A minibinder against a CENP-V/GFA domain-containing protein

The target was a CENP-V/GFA domain-containing protein from Roseobacteraceae, or possibly one domain of it: MSDTCKLSCTCGQMQWHIKAGADGRHLICYCPDCQTGTRHLGKQDSYLTDGGTQIFQTTPDNFVIDQGAEHLGLMRLGPKGLFRWYATCCDTPIANTLPSPTLPFVGAVLPAGTDHFGRATCHANTDSATKKIRQRGVPGAVYSLFWRAAKALISGKDKLRPFFNPDKTPVVAPKVLTLEERNSARP

The starting design was a 69-residue minibinder: GGSSEEERERIKRILRKLIKLFKSFIEFLKVMQEENKDSDNEPMKSFIRNMIGFFKFLISITKAILRSL

Computed backbone of the complex, before any changes:
Amino acid sequence: MSDTCKLSCTCGQMQWHIKAGADGRHLICYCPDCQTGTRHLGKQDSYLTDGGTQIFQTTPDNFVIDQGAEHLGLMRLGPKGLFRWYATCCDTPIANTLPSPTLPFVGAVLPAGTDHFGRATCHANTDSATKKIRQRGVPGAVYSLFWRAAKALISGKDKLRPFFNPDKTPVVAPKVLTLEERNSARP
Amino acid sequence: GGSSEEERERIKRILRKLIKLFKSFIEFLKVMQEENKDSDNEPMKSFIRNMIGFFKFLISITKAILRSL
């Protein structure tokens, strides 16, 4: 699949896409933190399957916000966790990034049942899935992630937009969940 | 370039870029480690720990080469 992947928040005000031909890997992450983030936003029914989050892992140059950027929000489940980007207009998950743009990395979050990128080649953290699922494909996913990031750096691809300012700060100040919020949303 | 010193400086710049790249891989692996700290998935935890160690070793070697130039 090399077509543009068009994505929208639940209410339609925010729209983004993954570029046609984007270098990336479709994976499913079952970790408690991904489940907690989605549940905090109230989107578990449309974004979790068996506790798994569909992710297309790519680099920021392939991720484009088309409209509604004023609705972009940023949360963290704790002070050391991933940056978790969402649409504030309707609490729709968008993407996960590292807290720094030094390594070009974005995990584009996809709705449950997405088949645009074919079958997932990696199932990670499956001990936290709601049914018995075998973990597989993790070394390959990590290798491809590092290789993809190195290629993007060598080619001079934009690693900042849309998530980071030129000074490498995030475009939105992160909101760190309270312990109560995090604990309420844990699976 | 046309001098041995110019070639040496080019090599030093490449080595410094490699150290920066390896450090960024470690920062990613540390985020994975944080995401897995409460997990019972010991093969995943061991994989992350071993990868961090591997890149720390590569940084150590690269720094030793850099010091010799």

The site centred on a hydrophobic patch formed by target loop residues Leu98, Leu103 and Phe105 and helical residues Val142, Leu145 and Phe146. The binder's first helix lay across it with Phe25 and Phe28, and its second helix added Phe47 and Phe55. Further along, binder Glu35 met the target's Asp33, Leu82 and Arg84. All structures and binding outcomes described here came from computation, not experiment. Each candidate was compared with the parent sequence, the best design up to that point.

1. The first candidate combined Phe25His, Phe28Asn and Asn41His, and was expected to reduce affinity sharply. No reliable complex could be modelled. In the parent, both phenylalanines had rested on target Leu103 and Phe146, with Phe28 also reaching Leu98, Phe105 and Leu145, while loop residue Asn41 hydrogen-bonded to target Gln135. Putting smaller, polar side chains on the hydrophobic patch was the likely cause, though the three mutations were not separated.

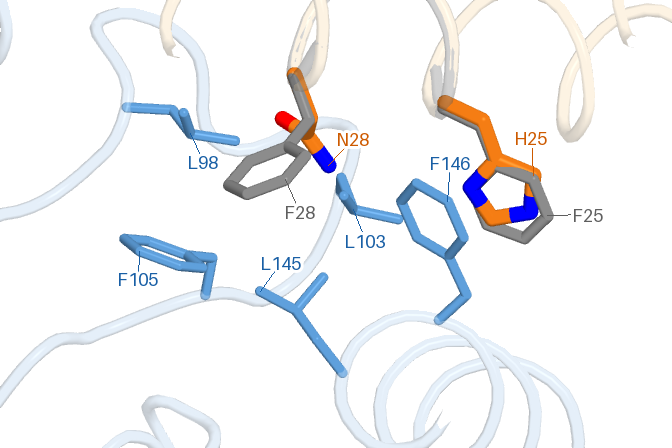
Phe28Asn and Phe25His, overlaid on the parent's pose near target Leu98, Leu103, Phe105, Leu145 and Phe146, with old side chains gray, new ones orange and target residues blue. The close-ups each come from a single predicted structure, whose polar contacts are dashed; the discussion ignores those that don't recur across predictions.

2. Asn36Ile, at the end of the first helix, was expected to enhance affinity and became the parent sequence. Both side chains only grazed target Asn125, so direct contact did not explain the gain. Nearby, binder Met32 shifted from target Val142 to Leu82, Met51 picked up Val142, and Glu35 gained a hydrogen bond to the Leu82 backbone. The helix may have settled differently against the target.

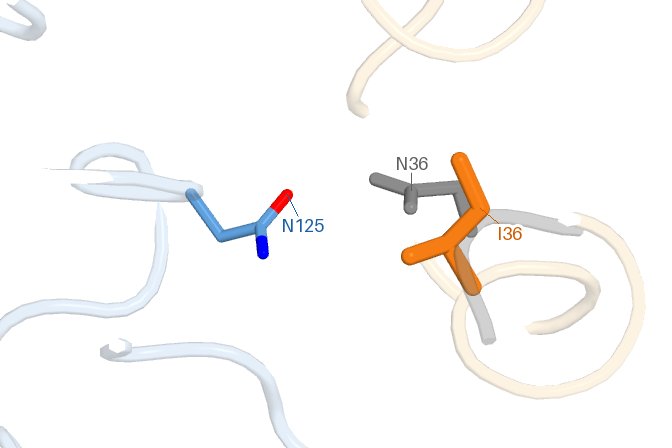
Asn36Ile beside target Asn125.

3. With Glu35Arg, a steep fall in affinity was expected, and the binder could no longer be placed with confidence. Glu35 had packed on target Asp33 and Leu82 and formed a salt bridge with Arg84. Arginine might have seemed a good partner for Asp33, but it probably put a long, positive side chain against Arg84, turning attraction into repulsion.

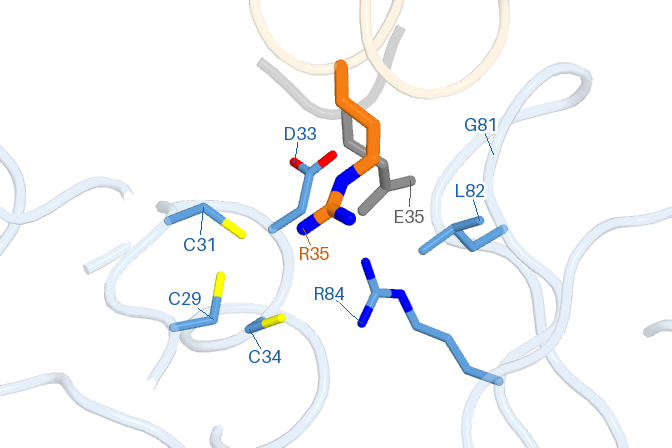
Glu35Arg among target Cys31, Asp33, Leu82 and Arg84.

4. Phe28Pro was expected to reduce affinity severely, and it yielded no dependable pose. The mutation removed the ring that had sat among target Leu98, Phe105, Leu145 and Phe146. Proline also lacks the amide hydrogen needed within a helix, so lost packing and a distorted backbone could both have contributed.

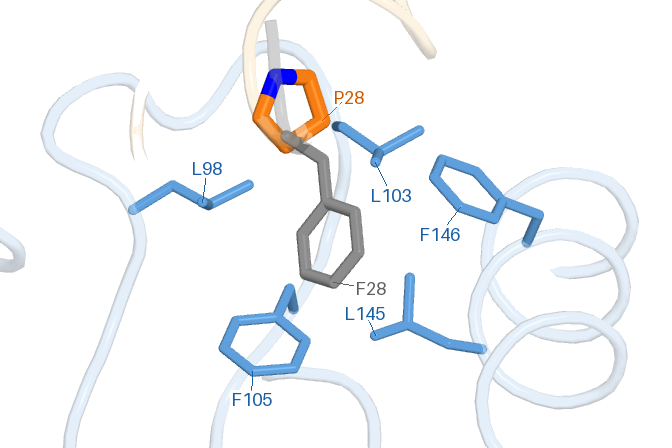
Phe28Pro facing target Leu98, Leu103, Phe105, Leu145 and Phe146.

5. Ile48Tyr, in the second helix, was expected to enhance affinity and was carried forward. Neither residue touched the target consistently. Binder Met44 gained packing on target Gln135, while binder Lys37 came close to the like-charged Arg182. Any benefit was presumably indirect, perhaps through the packing of the binder's own helices.

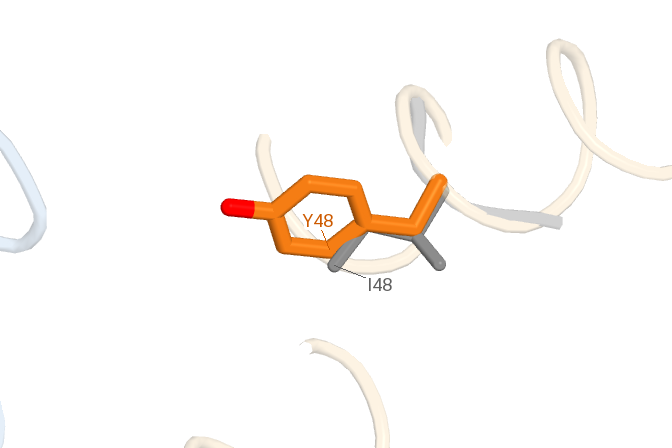
Ile48Tyr, with no target residue near enough to be drawn.

6. Together, Ile11Leu, Leu18Met, Ile36Ala and Asp38Glu were expected to reduce affinity greatly, and no credible complex emerged. Ile11 and Leu18 had made no steady target contact, Ile36 had brushed the target's Cys31 and Asn125, and loop residue Asp38 had paired with Arg182 and Arg186. These were mostly conservative substitutions, and the contacts did not account for so large a loss.

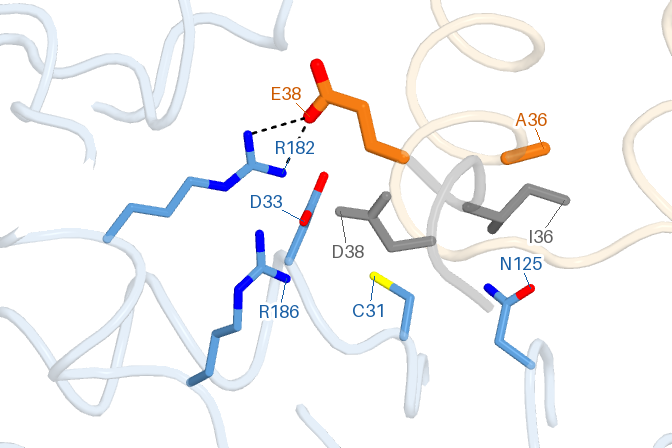
Asp38Glu and Ile36Ala near target Cys31, Asp33, Asn125, Arg182 and Arg186.

7. Ser24Gly, Phe25Met, Phe28Tyr and Glu35Gln, all in the first helix, were expected to enhance affinity, and all four entered the parent sequence. Met25 kept target Leu103 and Phe146 and added Leu145, while Tyr28 held Leu98, Phe105 and Leu145 but let go of Phe146. Gly24 made only glancing contact where serine had packed on Leu103. Gln35 gave up the Arg84 salt bridge but also removed a negative charge beside target Asp33. Meanwhile, binder Leu21 gained packing on target Ala149, Ala150 and Leu153. A small residue at 24 and a flexible one at 25 may have let the helix extend its hydrophobic contact, but no single mutation could be credited.

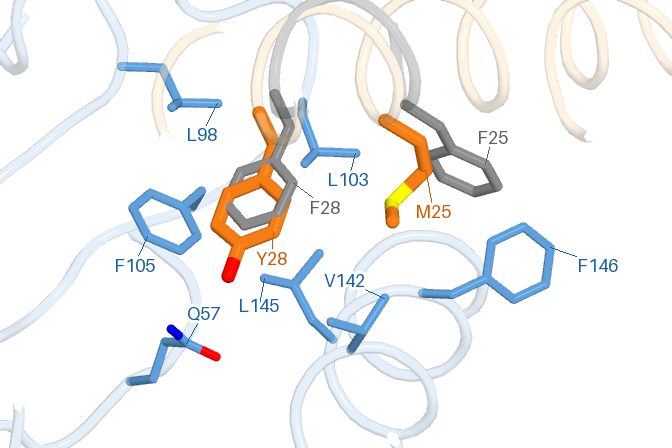
Phe28Tyr and Phe25Met against target Leu98, Leu103, Phe105, Leu145 and Phe146.

8. The set Leu21Gln, Gly24Lys, Met25Arg and Met51Glu was expected to reduce affinity drastically, leaving the binder without a trustworthy pose. Leu21 and Met25 had covered the target's nonpolar surface from Leu103 and Leu145 to Leu153, and Gly24 and Met51 had lain at its margins. Burying polar and charged groups there would cost hydration with little in return, which probably explained the result.

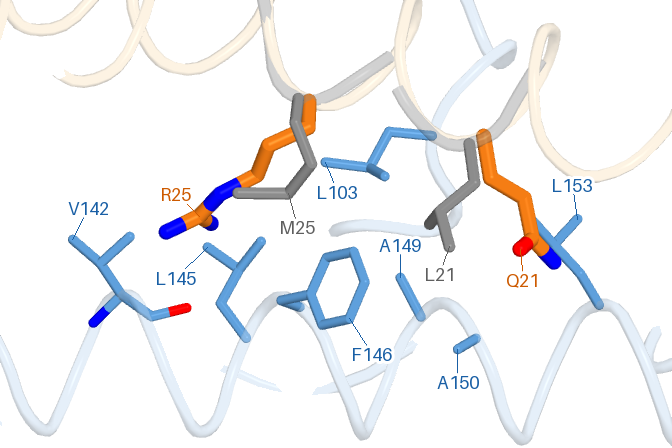
Leu21Gln and Met25Arg, overlaid on the parent's pose near target Leu103, Leu145, Phe146, Ala149 and Leu153.

9. Reduced affinity was expected from Gly24Ala, Ser39His and Asn41Thr. Ala24 packed on target Leu103, and in the loop His39 packed on target Pro32 while Thr41 stayed in light contact with Asp127. However, binder Leu21 lost target Ala149 and Leu153, and binder Glu27 lost its hydrogen bond to the Ser100 backbone. The added methyl group may have propped the helix away, although the loop mutations could equally have shifted it.

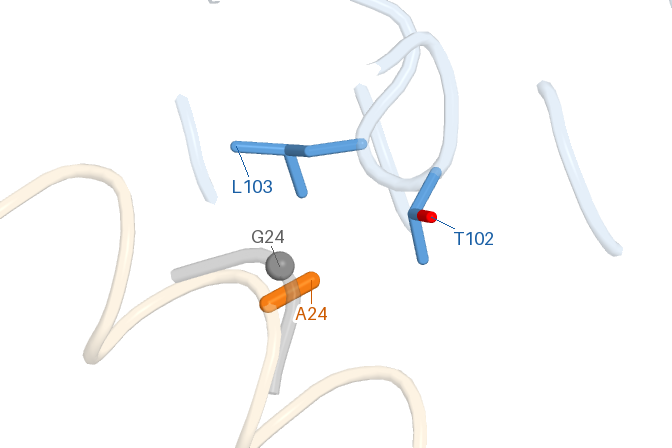
Gly24Ala next to target Thr102 and Leu103.

10. Tyr28His on its own was expected to reduce affinity. Histidine packed on the same target residues as tyrosine, Leu98, Phe105 and Leu145, so the identity of the partners did not explain the loss. The smaller, more polar ring presumably filled this hydrophobic pocket less well than phenylalanine or tyrosine.

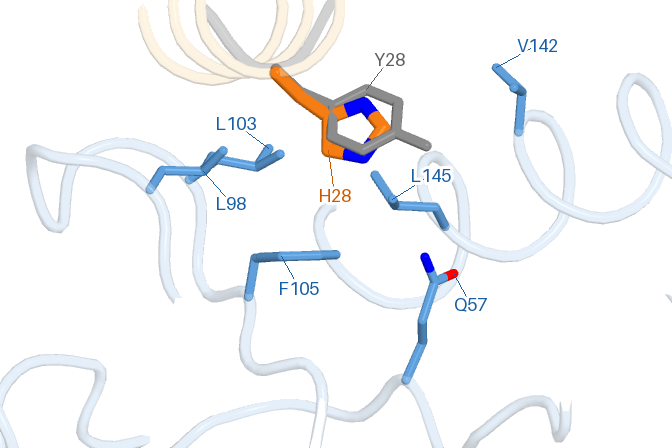
Tyr28His among target Leu98, Leu103, Phe105 and Leu145.

11. Leu29Phe, Gln35Glu and Ile36Val left the expected affinity about the same, and the parent was retained. Phe29 reached target Val142, where leucine had made no steady contact, and Val36 remained peripheral. Glu35 recovered the Arg84 salt bridge, but both it and binder Asp38 now sat close to the target's acidic Asp33. Attraction and repulsion may have cancelled.

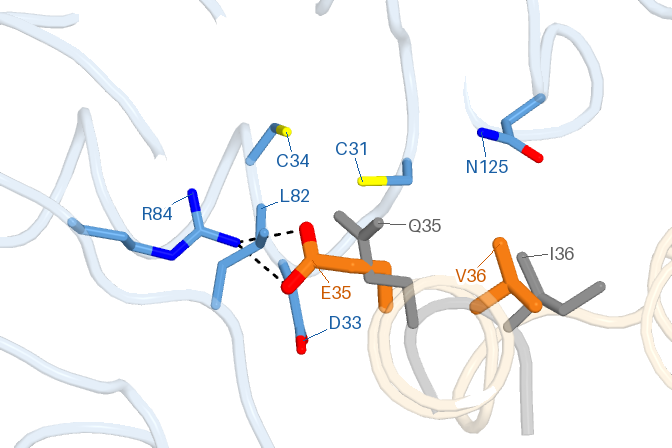
Gln35Glu and Ile36Val near target Cys31, Asp33, Leu82, Arg84 and Asn125.

12. For Glu27Lys, Tyr28Asn and Gln35Glu, a large reduction in affinity was expected, with no convincing bound arrangement. Glu27 had packed on target Leu98 and hydrogen-bonded to both the side chain and backbone of Ser100, an acceptor role that lysine's side chain cannot fill. Asn28 removed the aromatic ring from the pocket. These two were likelier causes than Glu35, which earlier designs had accommodated.

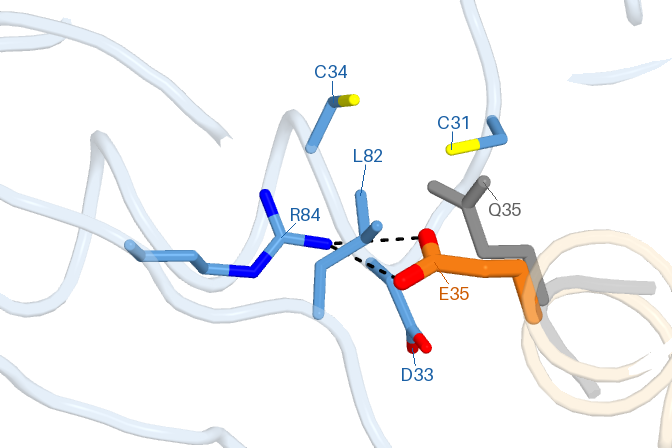
Gln35Glu beside target Cys31, Asp33, Leu82 and Arg84.

13. Phe22Val, Met25Phe, Val31Trp and Phe55Tyr were expected to leave affinity essentially unchanged and were not kept. Val22 and Tyr55 still packed on target Phe146, and Phe25 added Val142. Trp31 kept target Leu82 and traded Leu98 for the target's Cys31 and Asp33, hydrogen-bonding to the latter. Against this, binder Glu27 lost its hydrogen bonds to Ser100. The larger side chains seemed to redistribute contact without improving the overall fit.

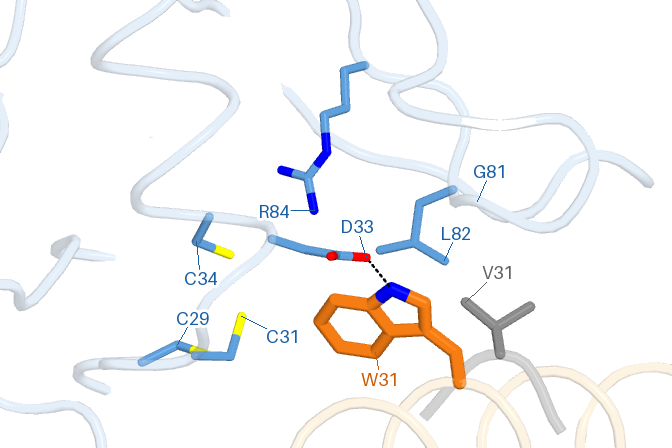
Val31Trp near target Cys31, Asp33, Leu82 and Arg84.

14. Asn41Asp made no appreciable difference to the expected affinity, so the parent stood. Asparagine had only skimmed target Asp127 and Gln135, and aspartate placed a like charge near Asp127. Water probably screened that repulsion at this loop position.

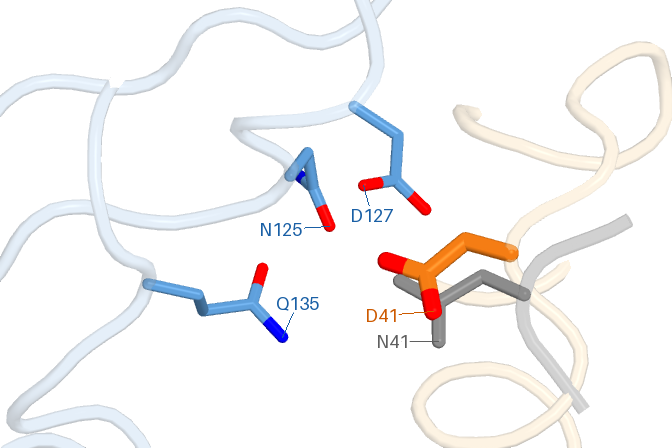
Asn41Asp near target Asn125, Asp127 and Gln135.

15. Little change in affinity was expected from Lys20Gln, Gln35Glu and Glu42Gln, and none was adopted. Gln20 removed a positive charge near target Lys168 and hydrogen-bonded to the Thr102 backbone, while position 42 stayed out of contact. Glu35 again paired with Arg84 at the price of approaching target Asp33, which suggested that glutamate and glutamine were comparable there.

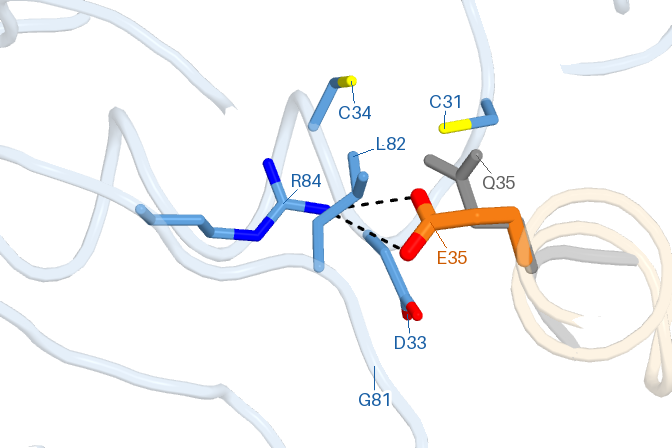
Gln35Glu among target Cys31, Asp33, Leu82 and Arg84.

16. Asp38Glu alone was expected to be neutral for affinity and was not retained. Aspartate had no steady contact in this parent, and the longer glutamate just reached target Arg186. This made it an unlikely sole cause of the loss in candidate 6, although the parent had changed since then.

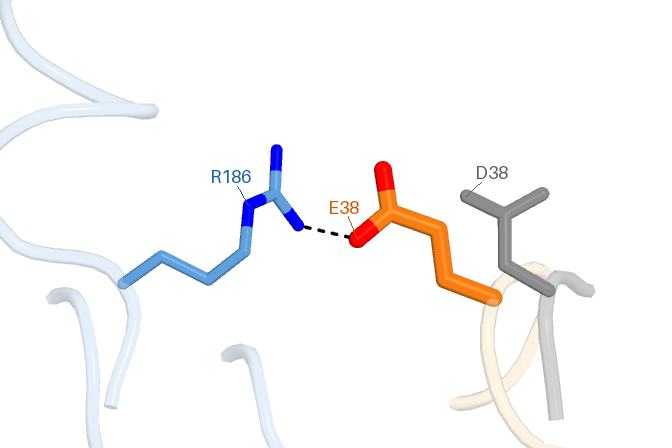
Asp38Glu beside target Arg186.

17. Lys20Arg, Leu29Phe and Gln33Glu were expected to enhance affinity, and together they became the parent sequence. Where lysine had sat near target Lys168, Arg20 hydrogen-bonded to the backbone of Pro101 and Thr102, packed on Leu153 and formed a salt bridge with Asp158. Phe29 packed on target Val142, and binder Glu33 made no steady contact. Elsewhere, binder Gln35 gained a hydrogen bond to target Arg84, and binder Asp38 a salt bridge with Arg186. Arginine's broad guanidinium group, able to engage several acceptors at once, was a plausible source of the gain, but the mutation was never tested alone.

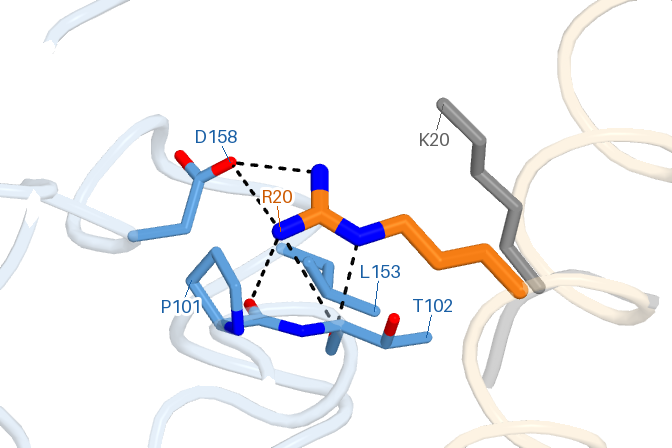
Lys20Arg with target Pro101, Thr102, Leu153 and Asp158.

18. In the new parent, Asp38Glu was expected to have no real effect on affinity, and aspartate stayed. Asp38 had formed salt bridges with target Arg182 and Arg186, whereas Glu38 kept only Arg186. The exact pairing of this loop charge apparently mattered little.

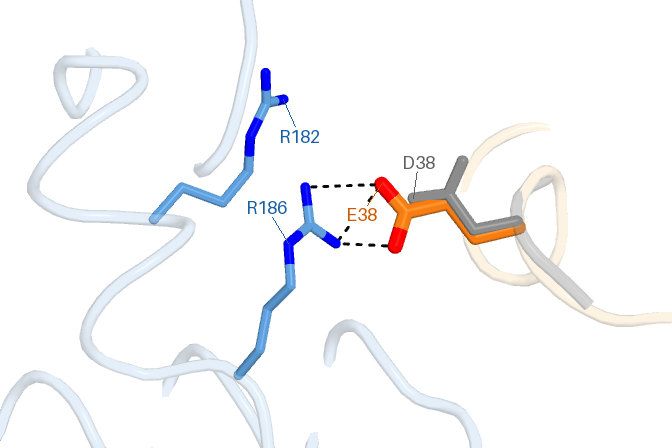
Asp38Glu near target Arg182 and Arg186.

Candidate 17 was the best design overall, with a confidently modelled interface and an expected affinity far above that of the start. It carried Lys20Arg, Ser24Gly, Phe25Met, Phe28Tyr, Leu29Phe, Gln33Glu, Glu35Gln, Asn36Ile and Ile48Tyr.

Final sequence: GGSSEEERERIKRILRKLIRLFKGMIEYFKVMEEQIKDSDNEPMKSFYRNMIGFFKFLISITKAILRSL

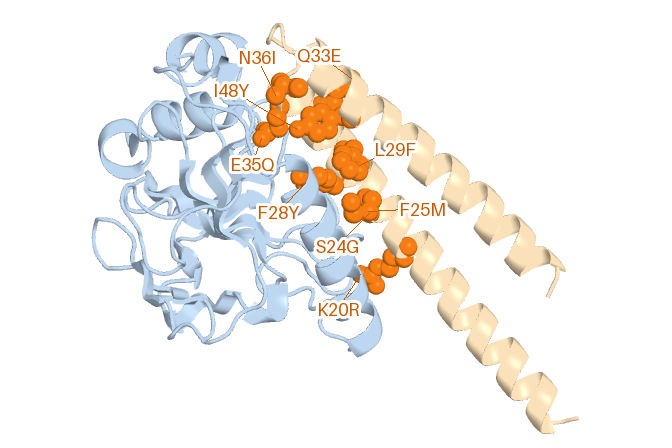
The whole final complex, with the target pale blue, the binder pale orange and side chains that differ from the start as orange spheres.

The predictions favored a binder whose first helix laid a continuous hydrophobic face on the target. Position 28 called for a large aromatic ring, tyrosine or phenylalanine, against target Leu98, Phe105 and Leu145. Methionine or phenylalanine at 25 covered Leu103, Leu145 and Phe146, and leucine at 21 extended the contact to Ala149, Ala150 and Leu153. Binder Phe22, Phe29, Val31 and Phe55 completed the surface, and the best design had glycine at 24. Ile36 and Tyr48 each improved the prediction alone, apparently indirectly.

Around that core, the models favored polar side chains matched to their target neighbours: arginine at 20 for Asp158 and the Pro101–Thr102 backbone, glutamate at 27 for Ser100, and glutamine or glutamate at 35 for Arg84. Either acid served at 38, near Arg186. The clearest things to avoid were proline or histidine at 28 and arginine at 35. Combinations that put polar or charged residues at 21, 25 or 28, or lysine at 27, were also expected to reduce affinity sharply.